# Reshaping a minibinder against a nucleotidyltransferase domain

The surface this binder covers centres on a helix where phenylalanine, leucine and isoleucine side chains lie among charged ones, with neighbouring strands and loops completing the site. It belongs to a polymerase beta nucleotidyltransferase domain-containing protein from Bacillota.

Target sequence: MQPELNINAVVEYLKEQTDLAAAYLFGSFARSRARRNSDVDIAILFSQPDGDKFARFERRLDLEIALEKVVRRPVQVVDLETASPVLQRQVRKYGILLLEKDHRRRVEFDVRSRRHYFDMQRVYRLRNEAILKTLGD

Starting minibinder, 64 residues: LREFFARLTEPQRRVLRRQIRDAFHSFRQSFYASGDFSPEAKERLFAARDAYMAADAIFDELDQ

Structure prediction before any mutation:
């Protein structure tokens, strides 16, 4: 049985933040596989893609600490724009959209992320074919 | 450092990541409360932030 998560309290907190374009629940809670000791995994997309990296890092940190007080369990916040292509795909595919303040930015990010993932997949396929050809021959 | 983190299980890395976050947050709060904004004090804060960012990047690599 999956432990309860107060999603409404998370959304209410995130709505108060003025610098978010979108936020997603992902990980075990989003996939209905959470256990008693599972972290809450939140992915955020900041409104401004070109913000100072140190400020964005510290802001993500502050969001984690505040959200842990809201949900009373460990929270990990991921900056979706700088996350790996694999993680971005997991959020696109299995994530639950909690908040959308800037639809255009979210859609534009989703398109870029999907394109990048397919490009990386093509590169990996070509490399793997070359490796298999070397081993098979 | 990376080698040390890689030897931990994923649950252990999540706990450690959070502990390091909390340590930096506490240090940062103390810095602002101190009233000491000398170049030396700022240098210590920026070094601590850089160290945490480096560790956090390793956690991202291992757990994403």
């Amino acid at each position: 049985m999956q432990p309860e998560l107060n999603i409404n309290a998370v959304v209410e907190y995130l709505k108060e933040q003025t610098d978010l374009a979108a936020a997603y629940l992902f990980g075990s809670f989003a996939r209905s596989r959470a256990r008693r000791n599972s972290d809450v995994d939140i992915a955020i997309l900041f409104s401004q893609p070109d913000g100072d990296k140190f400020a964005r890092f510290e802001r993500r940190l502050d969001l984690e600490i505040a959200l842990e007080k809201v949900v009373r369990r460990p929270v990990q916040v991921v900056d979706l724009e700088t996350a790996s292509p694999v993680l971005q795909r997991q959020v696109r595919k299995y994530g639950i959209l909690l908040l959308e303040k800037d639809h255009r930015r979210r859609v534009e990010f989703d398109v870029r992320s999907r394109r990048h993932y397919f490009d990386m997949q093509r590169v990996y396929r070509l490399r793997n074919e070359a490796i298999l050809k070397t081993l098979g021959d | 450092l990376r080698e040390f983190f890689a030897r931990l299980t994923e649950p252990q890395r999540r706990v450690l990541r959070r502990q390091i976050r909390d340590a930096f947050h506490s240090f940062r709060q103390s810095f602002y409360a101190s009233g000491d904004f000398s170049p030396e004090a700022k240098e210590r804060l920026f070094a601590a932030r850089d160290a945490y960012m480096a560790a956090d990047a390793i956690f991202d690599e291992l757990d994403q």

All structures and outcomes here are computed, so each verdict reflects a prediction and not a measured affinity. Each variant makes its swaps in the running best binder, initially the starting design.

## 1. Arg21Tyr

Q: Arg21, in the binder's second helix, lies against the target's Leu61, Glu64 and Ile65 and forms salt bridges with Glu64 and Glu68. What does tyrosine do here?

A: Predicted affinity falls sharply, and the binder has no reliable placement. A neutral ring probably cannot replace the charge pairing.

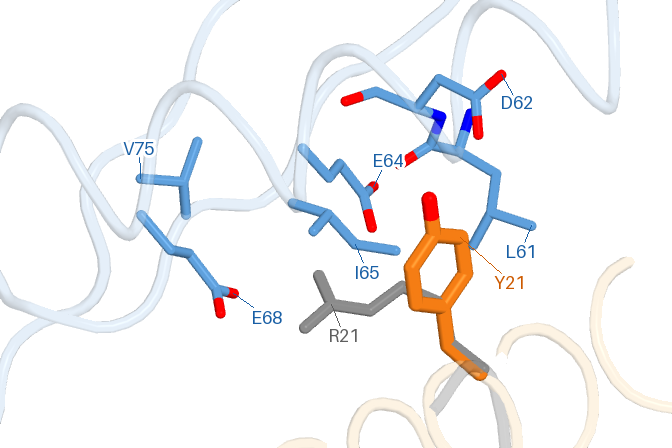
Arg21Tyr laid onto the earlier pose near target Leu61, Glu64, Ile65 and Glu68, with the old side chain gray, the new one orange and target residues blue. Dashes in these pictures mark polar contacts in a single prediction; the text counts only contacts that most of the models share.

## 2. Arg28Tyr

Q: Two turns along, binder Arg28 pairs with the target's Glu58 and Asp62. How does tyrosine fare there?

A: It comes out far behind in the prediction, with the binding mode uncertain. These acids seem to need a positive partner.

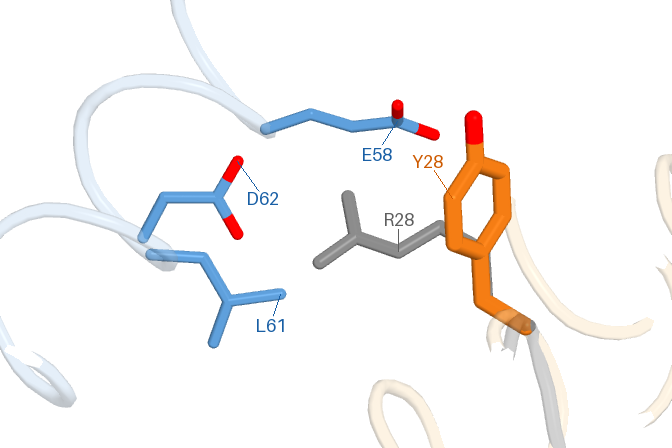
Arg28Tyr overlaid on the earlier pose, beside target Glu58, Leu61 and Asp62.

## 3. Phe24Tyr

Q: Between those arginines, binder Phe24 rests on the target's Leu61. What follows from adding a hydroxyl?

A: Predicted affinity rises sharply, and this variant becomes the running best. Tyr24 keeps the Leu61 contact while touching and hydrogen bonding to target Glu58, likely the main benefit. Elsewhere, binder Arg28 settles against Glu58, binder Tyr52 hydrogen bonds to target Arg60, and binder Gln64 leaves target Leu87.

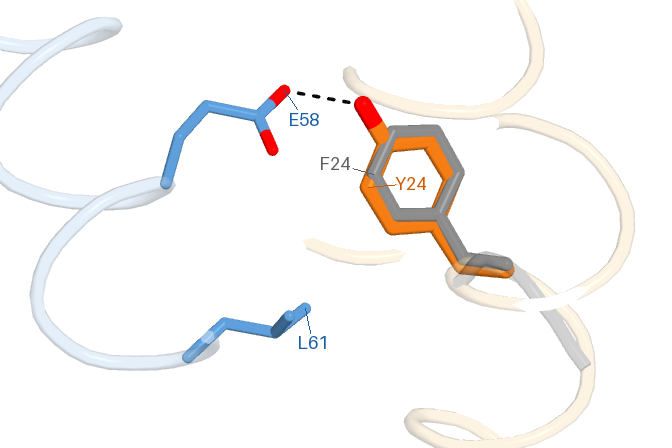
Phe24Tyr with target Glu58 and Leu61.

## 4. Tyr24Lys

Q: Binder Tyr24 now meets target Leu61 and the acidic Glu58. What if it becomes a positive lysine?

A: The variant comes out far behind in the prediction and cannot be placed with confidence. Charge apparently does not compensate for losing the ring against Leu61.

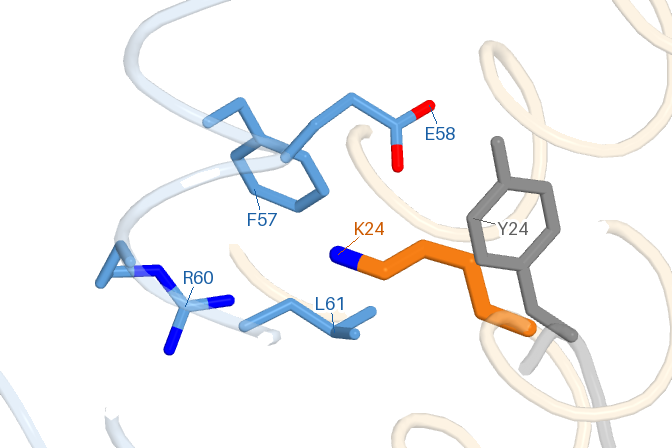
Tyr24Lys on the earlier pose, with target Phe57, Glu58, Arg60 and Leu61.

## 5. Arg28Tyr

Q: With Tyr24 present, binder Arg28 leans on target Glu58 and bridges to both Glu58 and Asp62. How does tyrosine do in this setting?

A: Again predicted affinity falls steeply, with no dependable pose. Lost salt bridges remain the likely cause.

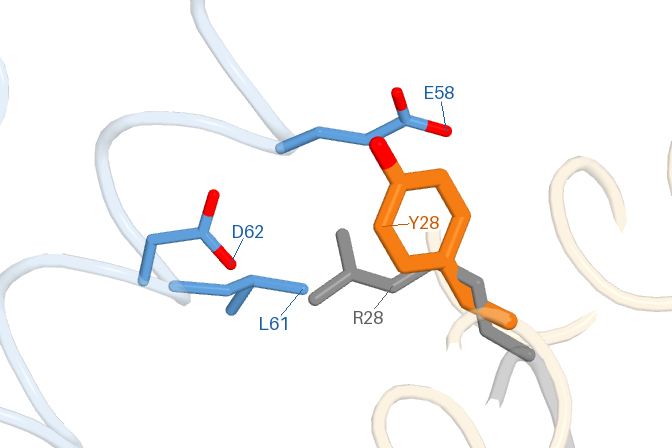
Arg28Tyr with target Glu58, Leu61 and Asp62.

## 6. Arg17Ser

Q: Arg17, in the binder's second helix, only grazes the target's Gln76. What happens with a small serine?

A: Serine comes out far behind in the prediction, leaving the docking uncertain. So faint a contact does not explain the loss.

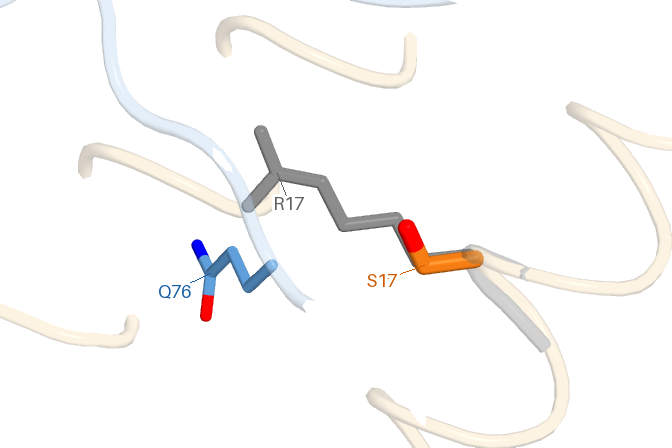
Arg17Ser beside target Gln76.

## 7. Arg21Ala + Met53Phe

Q: Binder Arg21 covers target Leu61 and Ile65 and pairs with Glu64 and Glu68. Met53, in the binder's third helix, touches target Phe54 and Phe57. What do alanine and phenylalanine bring?

A: Predicted affinity falls a long way, and no convincing complex emerges. Losing Arg21's salt bridges is a plausible cause, though neither swap is tested alone.

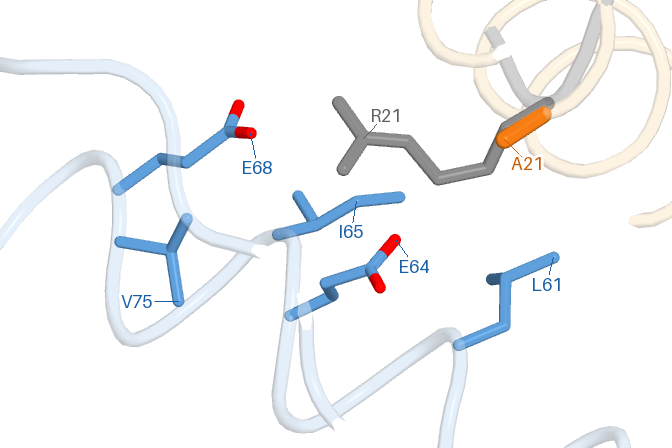
Arg21Ala on the earlier pose, near target Leu61, Glu64, Ile65 and Glu68.

## 8. Arg17Glu + Gln64Asn

Q: Binder Arg17 brushes target Gln76, and the binder's terminal Gln64 hydrogen bonds to target Ser84. Suppose the first reverses charge and the second shortens?

A: The pair comes out far behind in the prediction, without a trustworthy placement. Added negative charge may suit this acidic site poorly, but the shorter amide could also contribute.

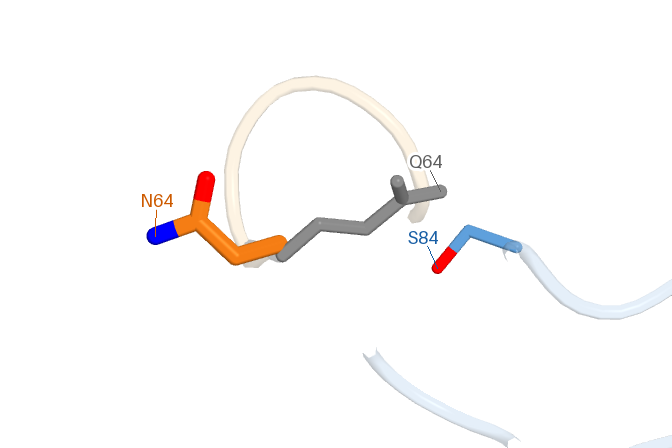
Gln64Asn overlaid on the earlier pose, beside target Ser84.

## 9. Asp50Asn + Met53Tyr

Q: In the binder's third helix, Asp50 scarcely reaches target Phe54, while Met53 lies on Phe54 and Phe57. What about asparagine and tyrosine?

A: This variant comes out ahead in the prediction, and both swaps join the running best. The new residues keep the same partners, while binder Arg28 loses its packing against target Glu58. Aromatic packing or removal of a negative charge might help, but the two cannot be separated.

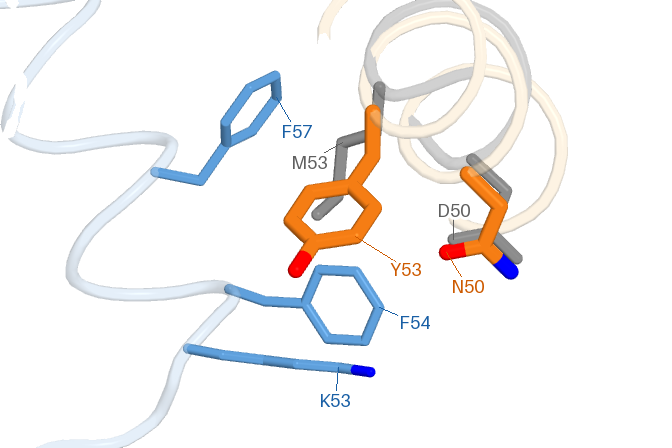
Asp50Asn + Met53Tyr with target Lys53, Phe54 and Phe57.

## 10. Arg18Val

Q: Arg18, in the binder's second helix, sits against the target's loop residue Pro74. How does valine compare?

A: Predicted affinity falls heavily, and the binder's position becomes doubtful. Valine may lack the reach or charge this edge of the site calls for.

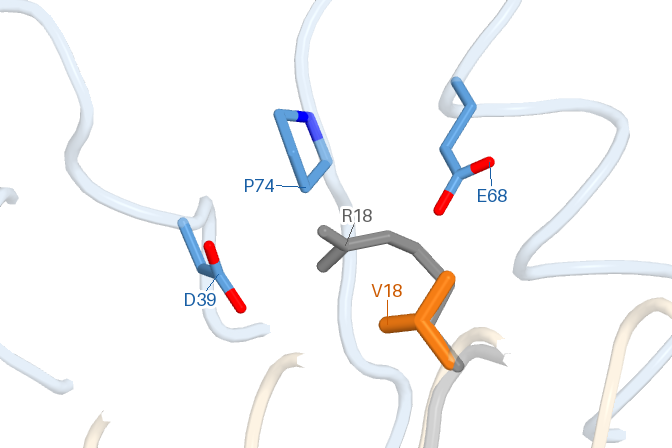
Arg18Val on the earlier pose, with target Asp39, Glu68 and Pro74.

## 11. Tyr24Phe + Arg49Gln

Q: Binder Tyr24 touches target Leu61 and hydrogen bonds to Glu58, and Arg49 in the binder's third helix rests on target Phe54. What if they become phenylalanine and glutamine?

A: Together they come out far behind in the prediction, with no reliable pose. That fits the hydroxyl's value in variant 3, although Gln49's share is unknown.

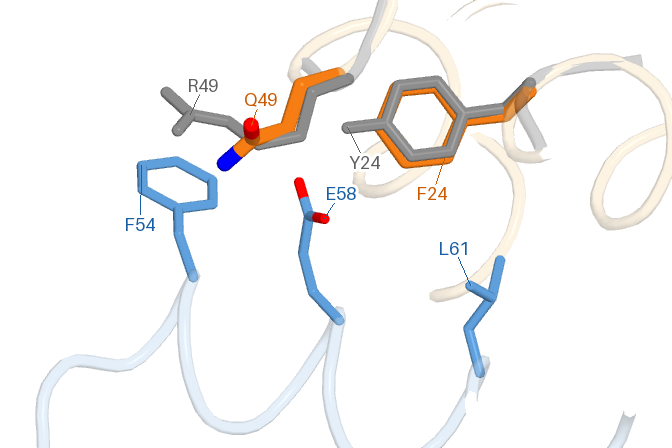
Tyr24Phe + Arg49Gln on the earlier pose, with target Phe54, Glu58 and Leu61.

## 12. Arg28Gln

Q: Binder Arg28 still bridges to target Glu58 and Asp62. Where does polar, neutral glutamine land?

A: It comes out far behind in the prediction, and the docking is unresolved. An ability to hydrogen bond seems insufficient here.

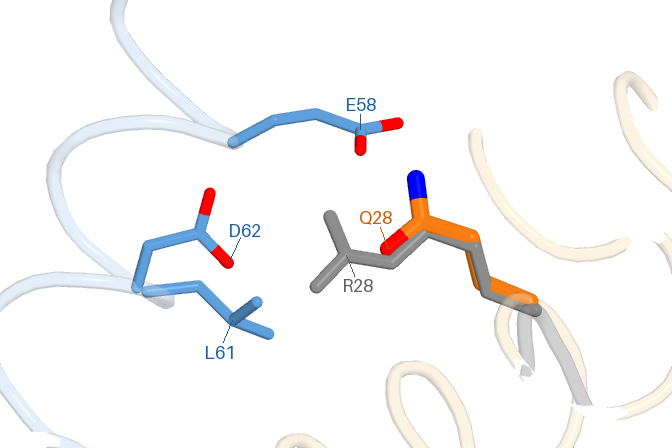
Arg28Gln on the earlier pose, beside target Glu58, Leu61 and Asp62.

## 13. Arg49Leu

Q: Binder Arg49 lies against target Phe54. What does leucine change?

A: Predicted affinity rises, giving a new running best. Leu49 contacts target Phe54, Phe57 and Glu58, and binder Phe46 now reaches Phe54 too. The arginine made no salt bridge to the target, and a compact hydrophobic side chain probably fits this aromatic patch better.

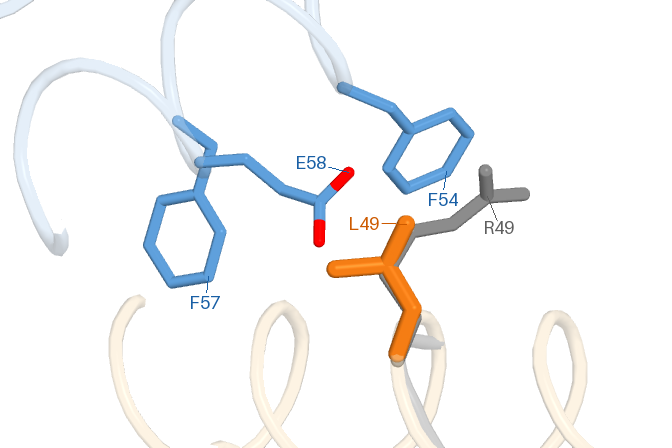
Arg49Leu with target Phe54, Phe57 and Glu58.

## 14. Arg14Asn + Arg18Lys

Q: In the second helix, binder Arg14 pairs with target Asp39 and Asp41 and hydrogen bonds to Gln76. Binder Arg18 touches target Pro74 and now also pairs with Asp39. How do asparagine and lysine fare?

A: Predicted affinity falls sharply. The binder shifts, Asn14 holds no steady contact, Lys18 pairs with target Glu68, and binder Tyr53 loses a contact with target Lys53. The arginines likely anchor this end together.

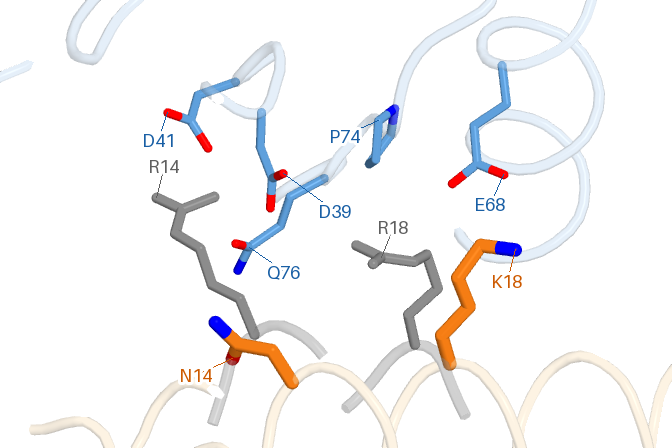
Arg14Asn + Arg18Lys with target Asp39, Asp41, Glu68, Pro74 and Gln76.

## 15. Arg28His + Leu49Lys

Q: Binder Arg28 pairs with target Glu58 and Asp62, and binder Leu49 meets target Phe54, Phe57 and Glu58. What comes of histidine and lysine?

A: The variant comes out far behind in the prediction, its placement unclear. Mostly neutral histidine could forfeit the salt bridges, and lysine could disturb the hydrophobic packing.

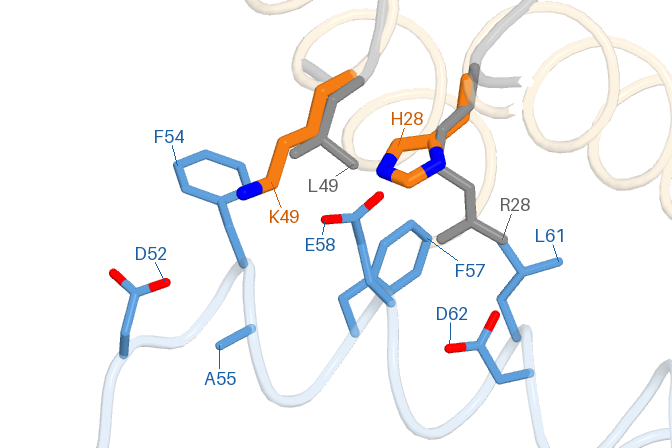
Arg28His + Leu49Lys on the earlier pose, near target Phe54, Phe57, Glu58 and Asp62.

## 16. Leu49Phe

Q: Binder Leu49 nestles against target Phe54, Phe57 and Glu58. What does an aromatic ring do there?

A: Predicted affinity falls, so leucine stays. Phe49 keeps the same partners, but binder Phe46 loses target Phe54, suggesting that the larger ring crowds its neighbour.

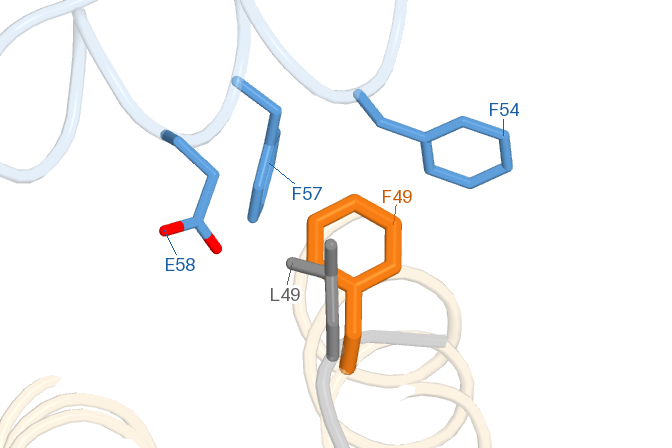
Leu49Phe with target Phe54, Phe57 and Glu58.

## What this target wants

The overall best is variant 13, carrying Phe24Tyr + Arg49Leu + Asp50Asn + Met53Tyr. It comes out far ahead of the start in the prediction, with a confidently modelled interface.

Final sequence: LREFFARLTEPQRRVLRRQIRDAYHSFRQSFYASGDFSPEAKERLFAALNAYYAADAIFDELDQ

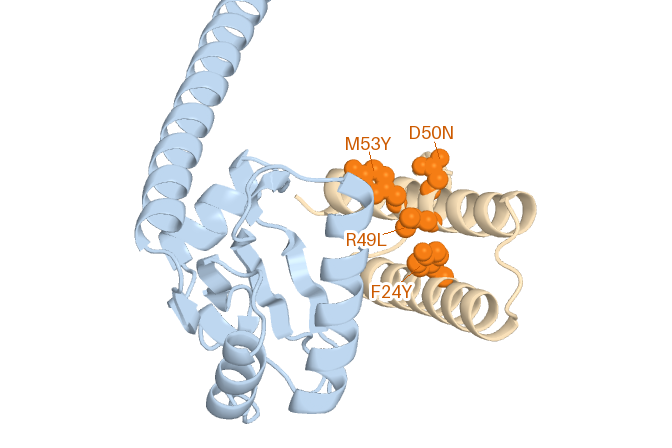
The final complex, with the target pale blue, the binder pale orange and side chains that differ from the start as orange spheres.

Along the binder's second helix, the predictions favor arginines facing target acids: Arg14 and Arg18 at Asp39, Arg21 at Glu64 and Glu68, and Arg28 at Glu58 and Asp62. They also favor keeping Arg17, for unclear reasons. At binder position 24 they prefer tyrosine, with its ring on target Leu61 and its hydroxyl at Glu58.

On the third helix, they favor hydrophobic cover for target Phe54 and Phe57: leucine at binder position 49, and tyrosine at 53, the latter tested only alongside Asn50. They argue against replacing the salt-bridging arginines, removing the ring or hydroxyl at 24, and enlarging Leu49 to phenylalanine.